A lysine on a loop of the Rho-binding antiterminator from Bacteroidota stood out at this site: it offered a positive charge beside a largely acidic surface, and both chains of the starting antibody Fv reached it. The structures and binding effects described here were all computed, and none was measured.

Target sequence: MDHYQPISCDFYDELEARATLRRSCPIEFRDASGQVQTTEAVIKDLYIRSKVEYMLLSTGLDIRLDHLISVDGKPLPKAC

Starting Fv: VH: EVTLKESGPALVKPTQTLTLTCTFSGFSLSTSSSSPGWIRQPPGKALEWLANISYDDEKFYNPSLKNRLTISKDTSKNQVVLTMTNMDPVDTATYYCARIRLDMPYVWGQGTMVTVSS VL: DIQMTQSPSSLSASVGDRVTITCLASEDIDDYLAWYQQKPGKAPKLLIYAASLLQSGVPSRFSGSGSGTDYTLTISSLQPEDFATYYCQQTITPLLTFGGGTKVEIK

Modelled complex:
Amino acid sequence: MDHYQPISCDFYDELEARATLRRSCPIEFRDASGQVQTTEAVIKDLYIRSKVEYMLLSTGLDIRLDHLISVDGKPLPKAC
Amino acid sequence: EVTLKESGPALVKPTQTLTLTCTFSGFSLSTSSSSPGWIRQPPGKALEWLANISYDDEKFYNPSLKNRLTISKDTSKNQVVLTMTNMDPVDTATYYCARIRLDMPYVWGQGTMVTVSS
Amino acid sequence: DIQMTQSPSSLSASVGDRVTITCLASEDIDDYLAWYQQKPGKAPKLLIYAASLLQSGVPSRFSGSGSGTDYTLTISSLQPEDFATYYCQQTITPLLTFGGGTKVEIK
Repeated sequence: MDHYQPISCDFYDELEARATLRRSCPIEFRDASGQVQTTEAVIKDLYIRSKVEYMLLSTGLDIRLDHLISVDGKPLPKAC
Repeated sequence: EVTLKESGPALVKPTQTLTLTCTFSGFSLSTSSSSPGWIRQPPGKALEWLANISYDDEKFYNPSLKNRLTISKDTSKNQVVLTMTNMDPVDTATYYCARIRLDMPYVWGQGTMVTVSS
Repeated sequence: DIQMTQSPSSLSASVGDRVTITCLASEDIDDYLAWYQQKPGKAPKLLIYAASLLQSGVPSRFSGSGSGTDYTLTISSLQPEDFATYYCQQTITPLLTFGGGTKVEIK
């Protein structure tokens, strides 16, 4: 299991704003095999398990926040 | 933009119960994974954490104050409430609410000064 | 409880100096460490999280380093606006503990 790298607080706040709006948006991420996936979904929830942050999509998919590539066309900035 | 505002009495008499309210703007307590919490600072002294409440309602208290503190949230008002019983002059401090992410307060209110004296 | 020991308790330095503040945890905190700046009469402001990650809007002269139990905040070239008290805080447990603070005064 690779170490979780917290995303920037600014981008985390962007995600919370979108979850509050309940709007479908395009989400690009790396899946468990390292493949880039794109989906259109509503962010239903942001949650934490064992110091790792996740988002739950309306499709039922859970994504680790540090595996995100872009949300609503906005790329994640590198943490370091 | 997320902001936090503390409200409550500026003066409390010894033995009384302090009630502080933190009102959040710019996000919803009902959908956030961040934990609201409270930290205090006596004049000229270090920061001391008091309590926080997780998004799933798990409550954490400073062990040295645990029997005096109660934290709760009212998601319909976007508020978090702290009560502290049996106030004493040593509890004189600035009380901050904060938004806590991964056990790290990253947004702080401006603070409210509470003086405990007869 | 995880105890956080911060040193020095105060220091004086000139504009342009390199300033180093240390924080010692009573047990391994695995880079779960934050640094705060507090100016007189103001709330603390997050500077660094996860030991080395800079909070948005924080000048690049601030940096964090260390591992295990030993952590350091560095200001590479002290500016007049940097006089403040600095606090470390372990973020490994939901029972938050802060260091005692380091007051930085500019001469």

Numbering runs sequentially along each chain, without an antibody scheme. Binder residues carry VH or VL, while bare names, such as that lysine, K51, belong to the target. Each variant was compared with the template it was made from, the best design up to that point.

## Variant 1: VH 30 and 31, VL 92

For VH S30→T, VH T31→V and VL I92→D together, the predicted effect was positive. In CDR-H1, VH T31 had only skimmed the target, whereas valine rested against A19 and made a backbone hydrogen bond with L46. VH T30 just reached D45. In CDR-L3, an isoleucine that had grazed K51 gave way to an aspartate that formed a salt bridge and a backbone hydrogen bond with it.

Both the charge pairing and a better-seated CDR-H1 may have contributed, but their shares could not be separated. This variant became the template.

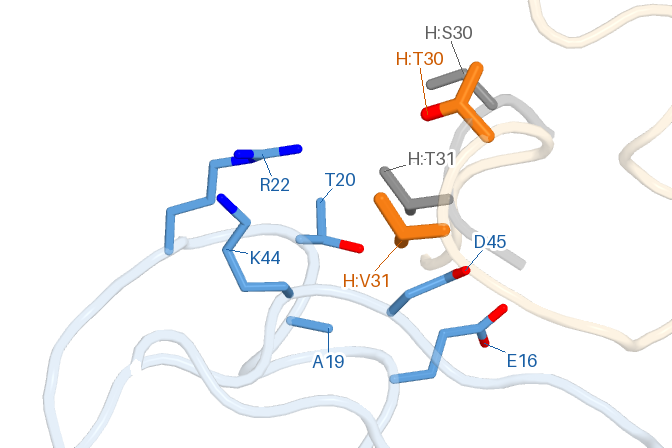
VH T31→V and VH S30→T near E16, A19, T20 and D45, with old side chains in gray, new ones in orange and target residues in blue. Here and below, any dashes link polar atoms that lie close in one sampled model; the text goes by what most predictions agree on, which may be fewer bonds.

## Variant 2: VH 31

VH V31→S was predicted to be harmful. Serine gave up valine's packing against A19 and its backbone bond to L46, leaving a faint contact with E16. The neighbours loosened too: VH S32 lost its hydrogen bond to Y12, and VH S33 its backbone bond to L46. A small, unbranched side chain probably held the loop in place less well. The template kept valine.

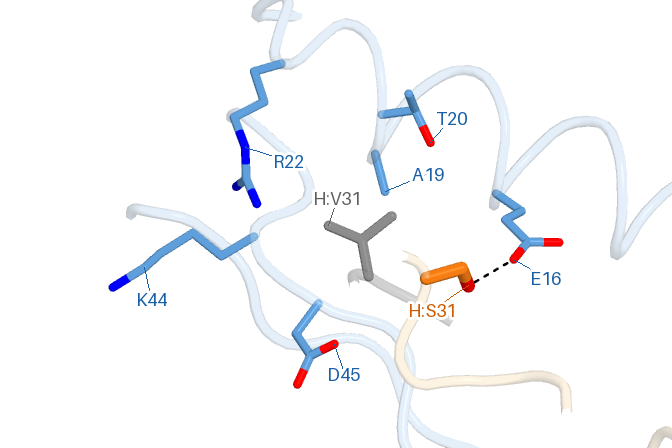
VH V31→S beside target residues E16, A19, T20 and D45.

## Variant 3: VH 31 and 105, VL 94

Combining VH V31→T, VH P105→L and VL P94→D had a roughly neutral predicted effect. In place of valine's contacts, threonine packed against E16 and L46 and hydrogen-bonded to E16. VH S32 shifted from Y12 and E16 toward D45 and L46, so the loop seemed to trade one set of contacts for a comparable one. Neither proline site had a lasting target contact before or after. The template was unchanged.

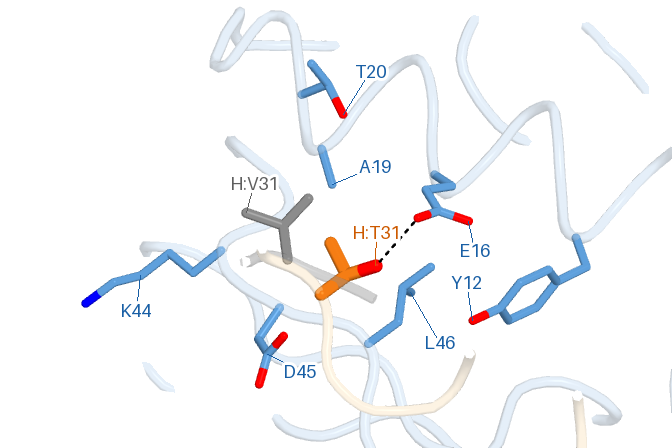
VH V31→T with target residues Y12, E16, A19, D45 and L46.

## Variant 4: VH 33, 35 and 102

The replacements VH S33→A, VH S35→A and VH L102→D were predicted to be helpful as a group. VH A33 gave up serine's hydrogen bonds to Y12 but kept the backbone bond to L46, and lay against L46 and I48. Next to it, VH S32 gained hydrogen bonds to D45. VH 35 stayed off the target.

In CDR-H3, VH L102 had spread across P6, I48, K51 and E53. Aspartate touched only I48 and K51 but added a salt bridge to the lysine. Either that pairing or the fit along the target's strand could explain the gain. All three replacements entered the template.

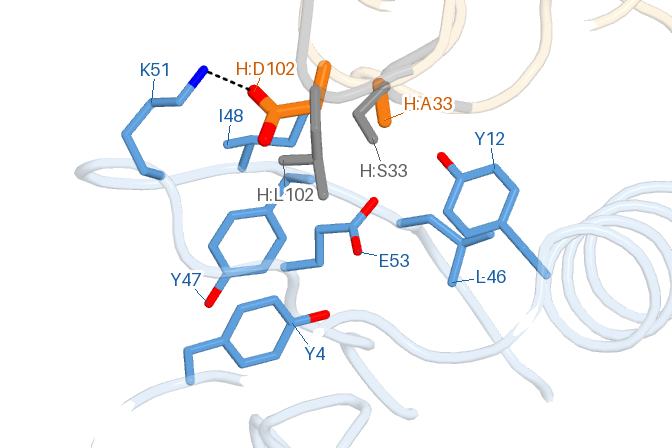
VH S33→A and VH L102→D among target residues Y12, L46, I48, K51 and E53.

## Variant 5: VH 33

With VH A33→I, the predicted effect was negative. Isoleucine touched more of the target, reaching Y12 and Y47 as well as L46 and I48, but the backbone hydrogen bond to L46 disappeared, as did the packing of VH V31 there. The extra bulk probably kept the loop's backbone away from the strand, a cost that added hydrophobic contact did not repay. Alanine stayed.

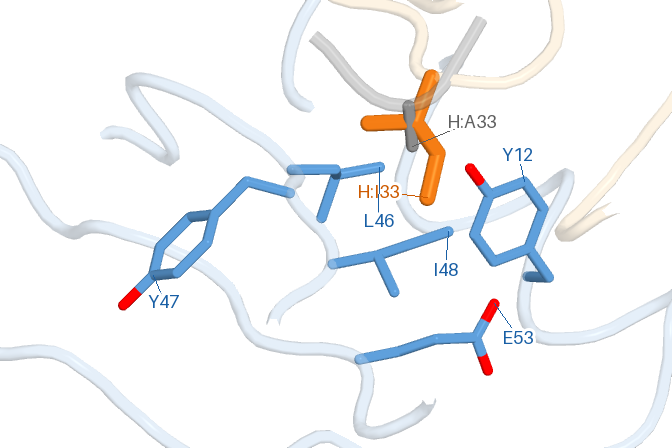
VH A33→I next to target residues Y12, L46, Y47 and I48.

## Variant 6: VH 31

Tried alone, VH V31→T was predicted to be harmless, though no better. Both residues packed against E16 and L46, and threonine added a hydrogen bond to E16. Valine and threonine both branch at the beta carbon, so, taken with the serine result, this suggested that shape mattered more here than polarity. The template retained valine.

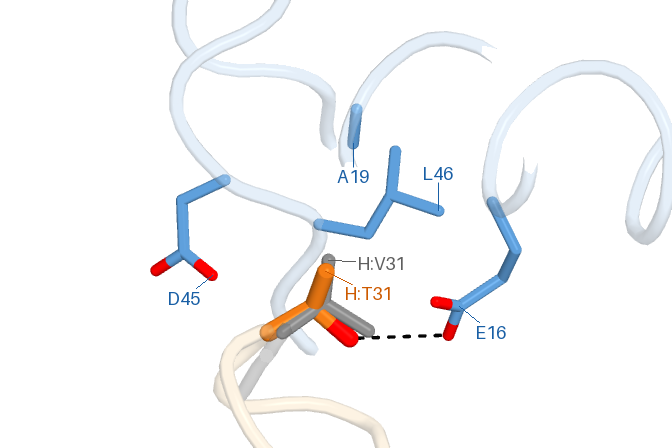
VH V31→T near target residues E16, A19, D45 and L46.

## Variant 7: VH 28, 32 and 99

VH S28→G, VH S32→T and VH R99→P had a negative predicted effect. VH R99 had formed salt bridges with D13 and E16 on the target's helix, and proline offered nothing in their place. VH T32 turned to E16, abandoning serine's contacts with D45, L46 and Y47. At VH 28, packing against T20 became a backbone hydrogen bond.

Leaving the acidic helix without its arginine and releasing the strand were both plausible costs, though neither was tested alone. None of these replacements was kept.

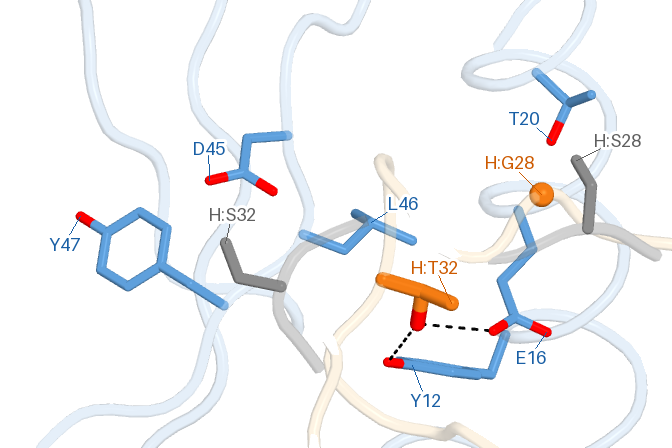
VH S32→T and VH S28→G with target residues E16, T20, D45, L46 and Y47.

## Variant 8: VH 101

The single replacement VH R101→M was predicted to be very harmful. Arginine had hydrogen-bonded to the backbone of I7, leaned on Y12 and formed a salt bridge with E53. With methionine, the Fv could not be placed reliably on the target, so no new contacts could be read. Methionine is long but has no charge or side-chain hydrogen-bond donors, which suggested that arginine's polar tip anchored the interface. The template stood.

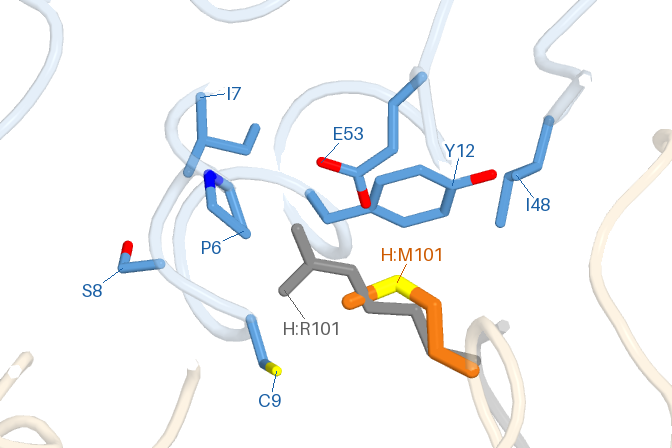
VH R101→M among target residues P6, I7, Y12 and E53.

## Variant 9: VH 30, 31 and 102

Restoring the starting residues through VH T30→S, VH V31→T and VH D102→L was predicted to be harmful. VH 30 lost a hydrogen bond to T20, and VH 31 left E16 and L46 to brush T20 and R22. VH S32 also let go of D45 and L46. Leucine recovered contact with P6 and E53 at the price of the K51 salt bridge.

Since VH V31→T alone had been neutral, the cost probably came from the other replacements or from the combination. The variant was dropped.

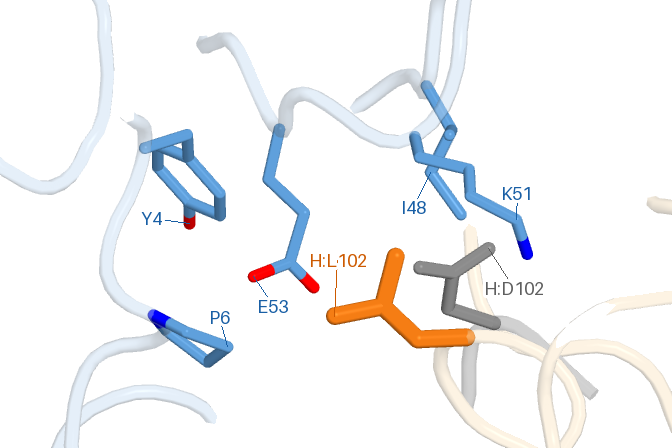
VH D102→L beside target residues P6, I48, K51 and E53.

## Variant 10: VH 36

The predicted effect of VH P36→V was positive. Neither residue made a steady contact with the target. Elsewhere, VL Y32 gained a hydrogen bond to the backbone of K51, while VL D92 lost its backbone bond to that lysine. This exchange did not explain the gain, although valine may have changed how CDR-H1 was supported. VH V36 joined the template.

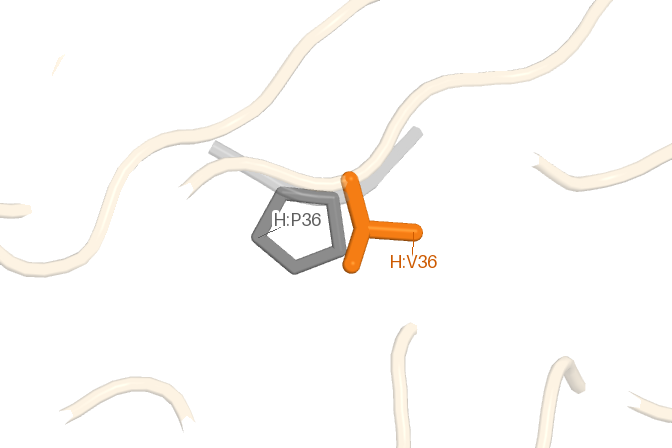
VH P36→V, with no target residue near enough to be drawn.

## Variant 11: VH 60 and 102, VL 95

VH F60→Y, VH D102→L and VL L95→P left the prediction about level. VH 60 and VL 95 remained out of contact. Leucine exchanged aspartate's polar bonds to K51 for packing across P6, I48, K51 and E53, and VL Y49 gained contact with C9. In this setting, broader packing apparently could stand in for the salt bridge. The template did not change.

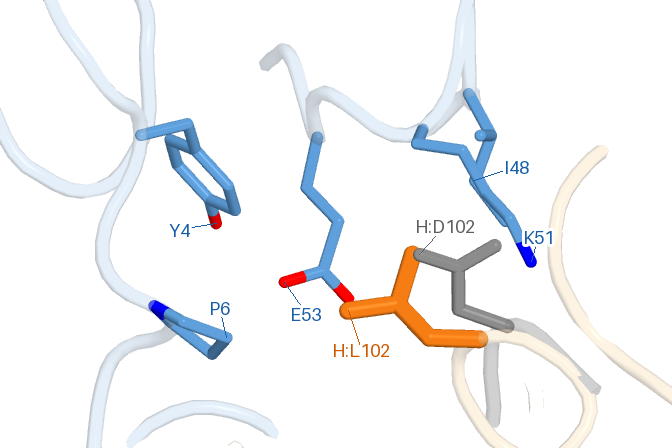
VH D102→L with target residues Y4, P6, I48, K51 and E53.

## Variant 12: VH 31, 33 and 101

For VH V31→H, VH A33→L and VH R101→K, the predicted effect was strongly negative. The old residues had contacted E16 and the strand from D45 to I48, with the arginine reaching I7, Y12 and E53. The variant gave no trustworthy model of the complex.

Lysine kept the charge but lacked arginine's flat, hydrogen-bonding head, and the larger CDR-H1 residues may have crowded the strand. Any of the three could have been responsible, and none was carried forward.

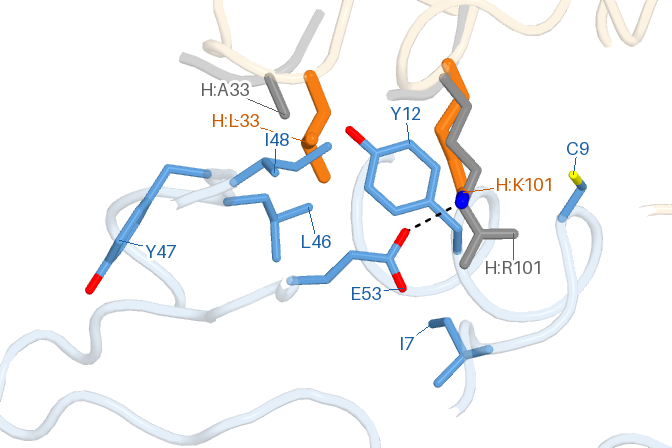
VH A33→L and VH R101→K near target residues I7, Y12, L46, I48 and E53.

## Variant 13: VH 35, 102 and 103

Together, VH A35→E, VH D102→L and VH D103→N were predicted to be harmless but brought no gain. Both CDR-H3 aspartates had formed salt bridges with K51. Leucine instead lay against P6, I48 and E53, while asparagine, like VH 35, had no steady partner. VL D92 picked up a salt bridge to K51, which may have compensated by supplying the charge from the other chain. The template was retained.

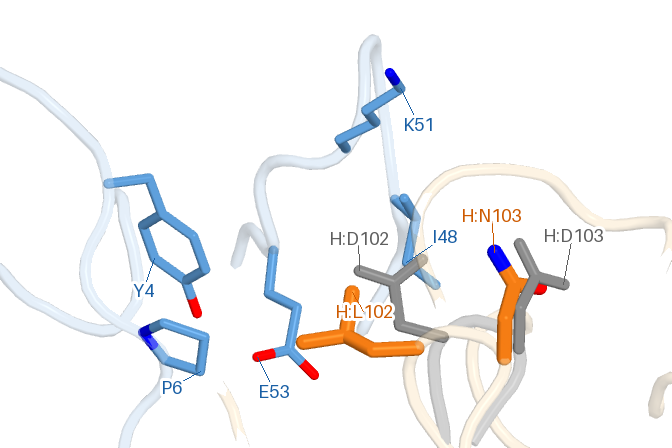
VH D102→L and VH D103→N beside target residues P6, I48, K51 and E53.

## Variant 14: VL 31

VL D31→S was neutral in its predicted effect. Aspartate had only grazed target residue H3, and serine made no lasting contact, as might be expected at the rim of the interface. VL Y32 lost its hydrogen bond to the K51 backbone without evident cost. Aspartate remained in the template.

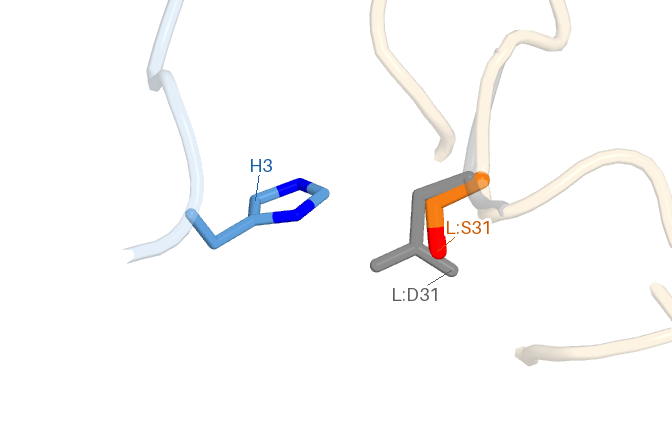
VL D31→S near target residue H3.

## Variant 15: VL 49

The framework replacement VL Y49→E was predicted to be harmful. Tyrosine had rested on P6, whereas glutamate made only glancing contact with P6, I7 and C9. VL Q55 also came away from C9, and VL Y32 lost its bond to the K51 backbone. Aromatic rings pack well against proline, and a carboxylate was probably a poor match for this mostly nonpolar patch. Tyrosine was kept.

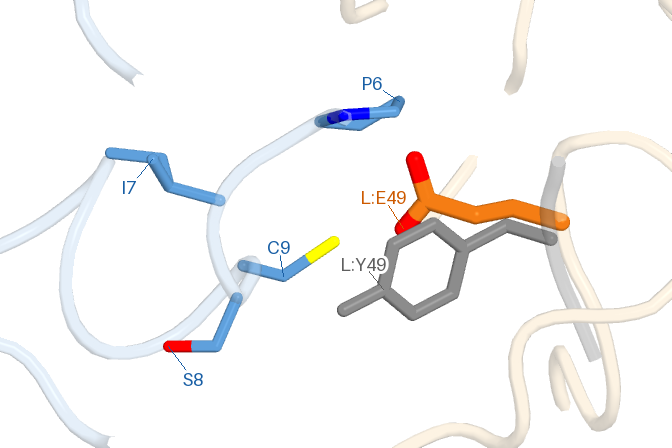
VL Y49→E with target residues P6, I7, S8 and C9.

## The final design

The best design overall was variant 10, carrying VH S30→T, T31→V, S33→A, S35→A, P36→V and L102→D, plus VL I92→D. Its predicted binding was far better than that of the start, with moderate confidence in the modelled interface.

Final Fv: VH: EVTLKESGPALVKPTQTLTLTCTFSGFSLTVSASAVGWIRQPPGKALEWLANISYDDEKFYNPSLKNRLTISKDTSKNQVVLTMTNMDPVDTATYYCARIRDDMPYVWGQGTMVTVSS VL: DIQMTQSPSSLSASVGDRVTITCLASEDIDDYLAWYQQKPGKAPKLLIYAASLLQSGVPSRFSGSGSGTDYTLTISSLQPEDFATYYCQQTDTPLLTFGGGTKVEIK

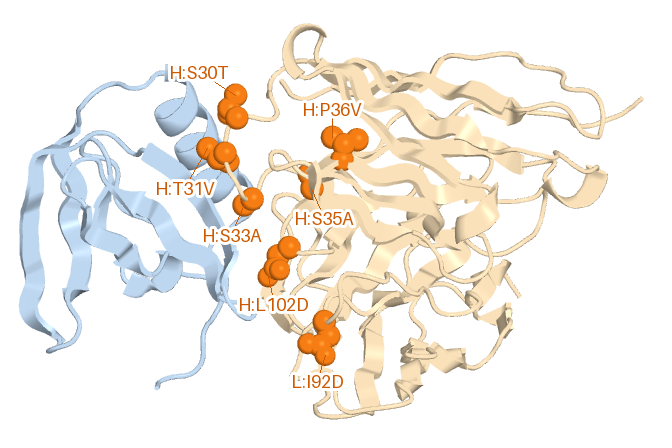
The final complex, with the target in pale blue, the binder in pale orange and side chains that differ from the start as orange spheres.

The predictions favored arginines in CDR-H3 facing the target's acids. The clearest case was VH R101, against I7, Y12 and E53. VH R99 paired with D13 and E16, though it was replaced only alongside other residues. In CDR-H1 they favored compact side chains that let the backbone bond to L46: valine or threonine at VH 31 and a small residue such as alanine at VH 33, with VH S32 reaching D45.

Around K51, the favored designs offered an acidic partner, but its position among VH 102, VH 103 and VL 92 appeared flexible, and leucine at VH 102 was tolerated in some combinations. The predictions also preferred tyrosine at VL 49 against P6 and, away from the contact surface, valine at VH 36. They argued against serine at VH 31, bulk at VH 33, glutamate at VL 49 and, most strongly, giving up the arginine at VH 101.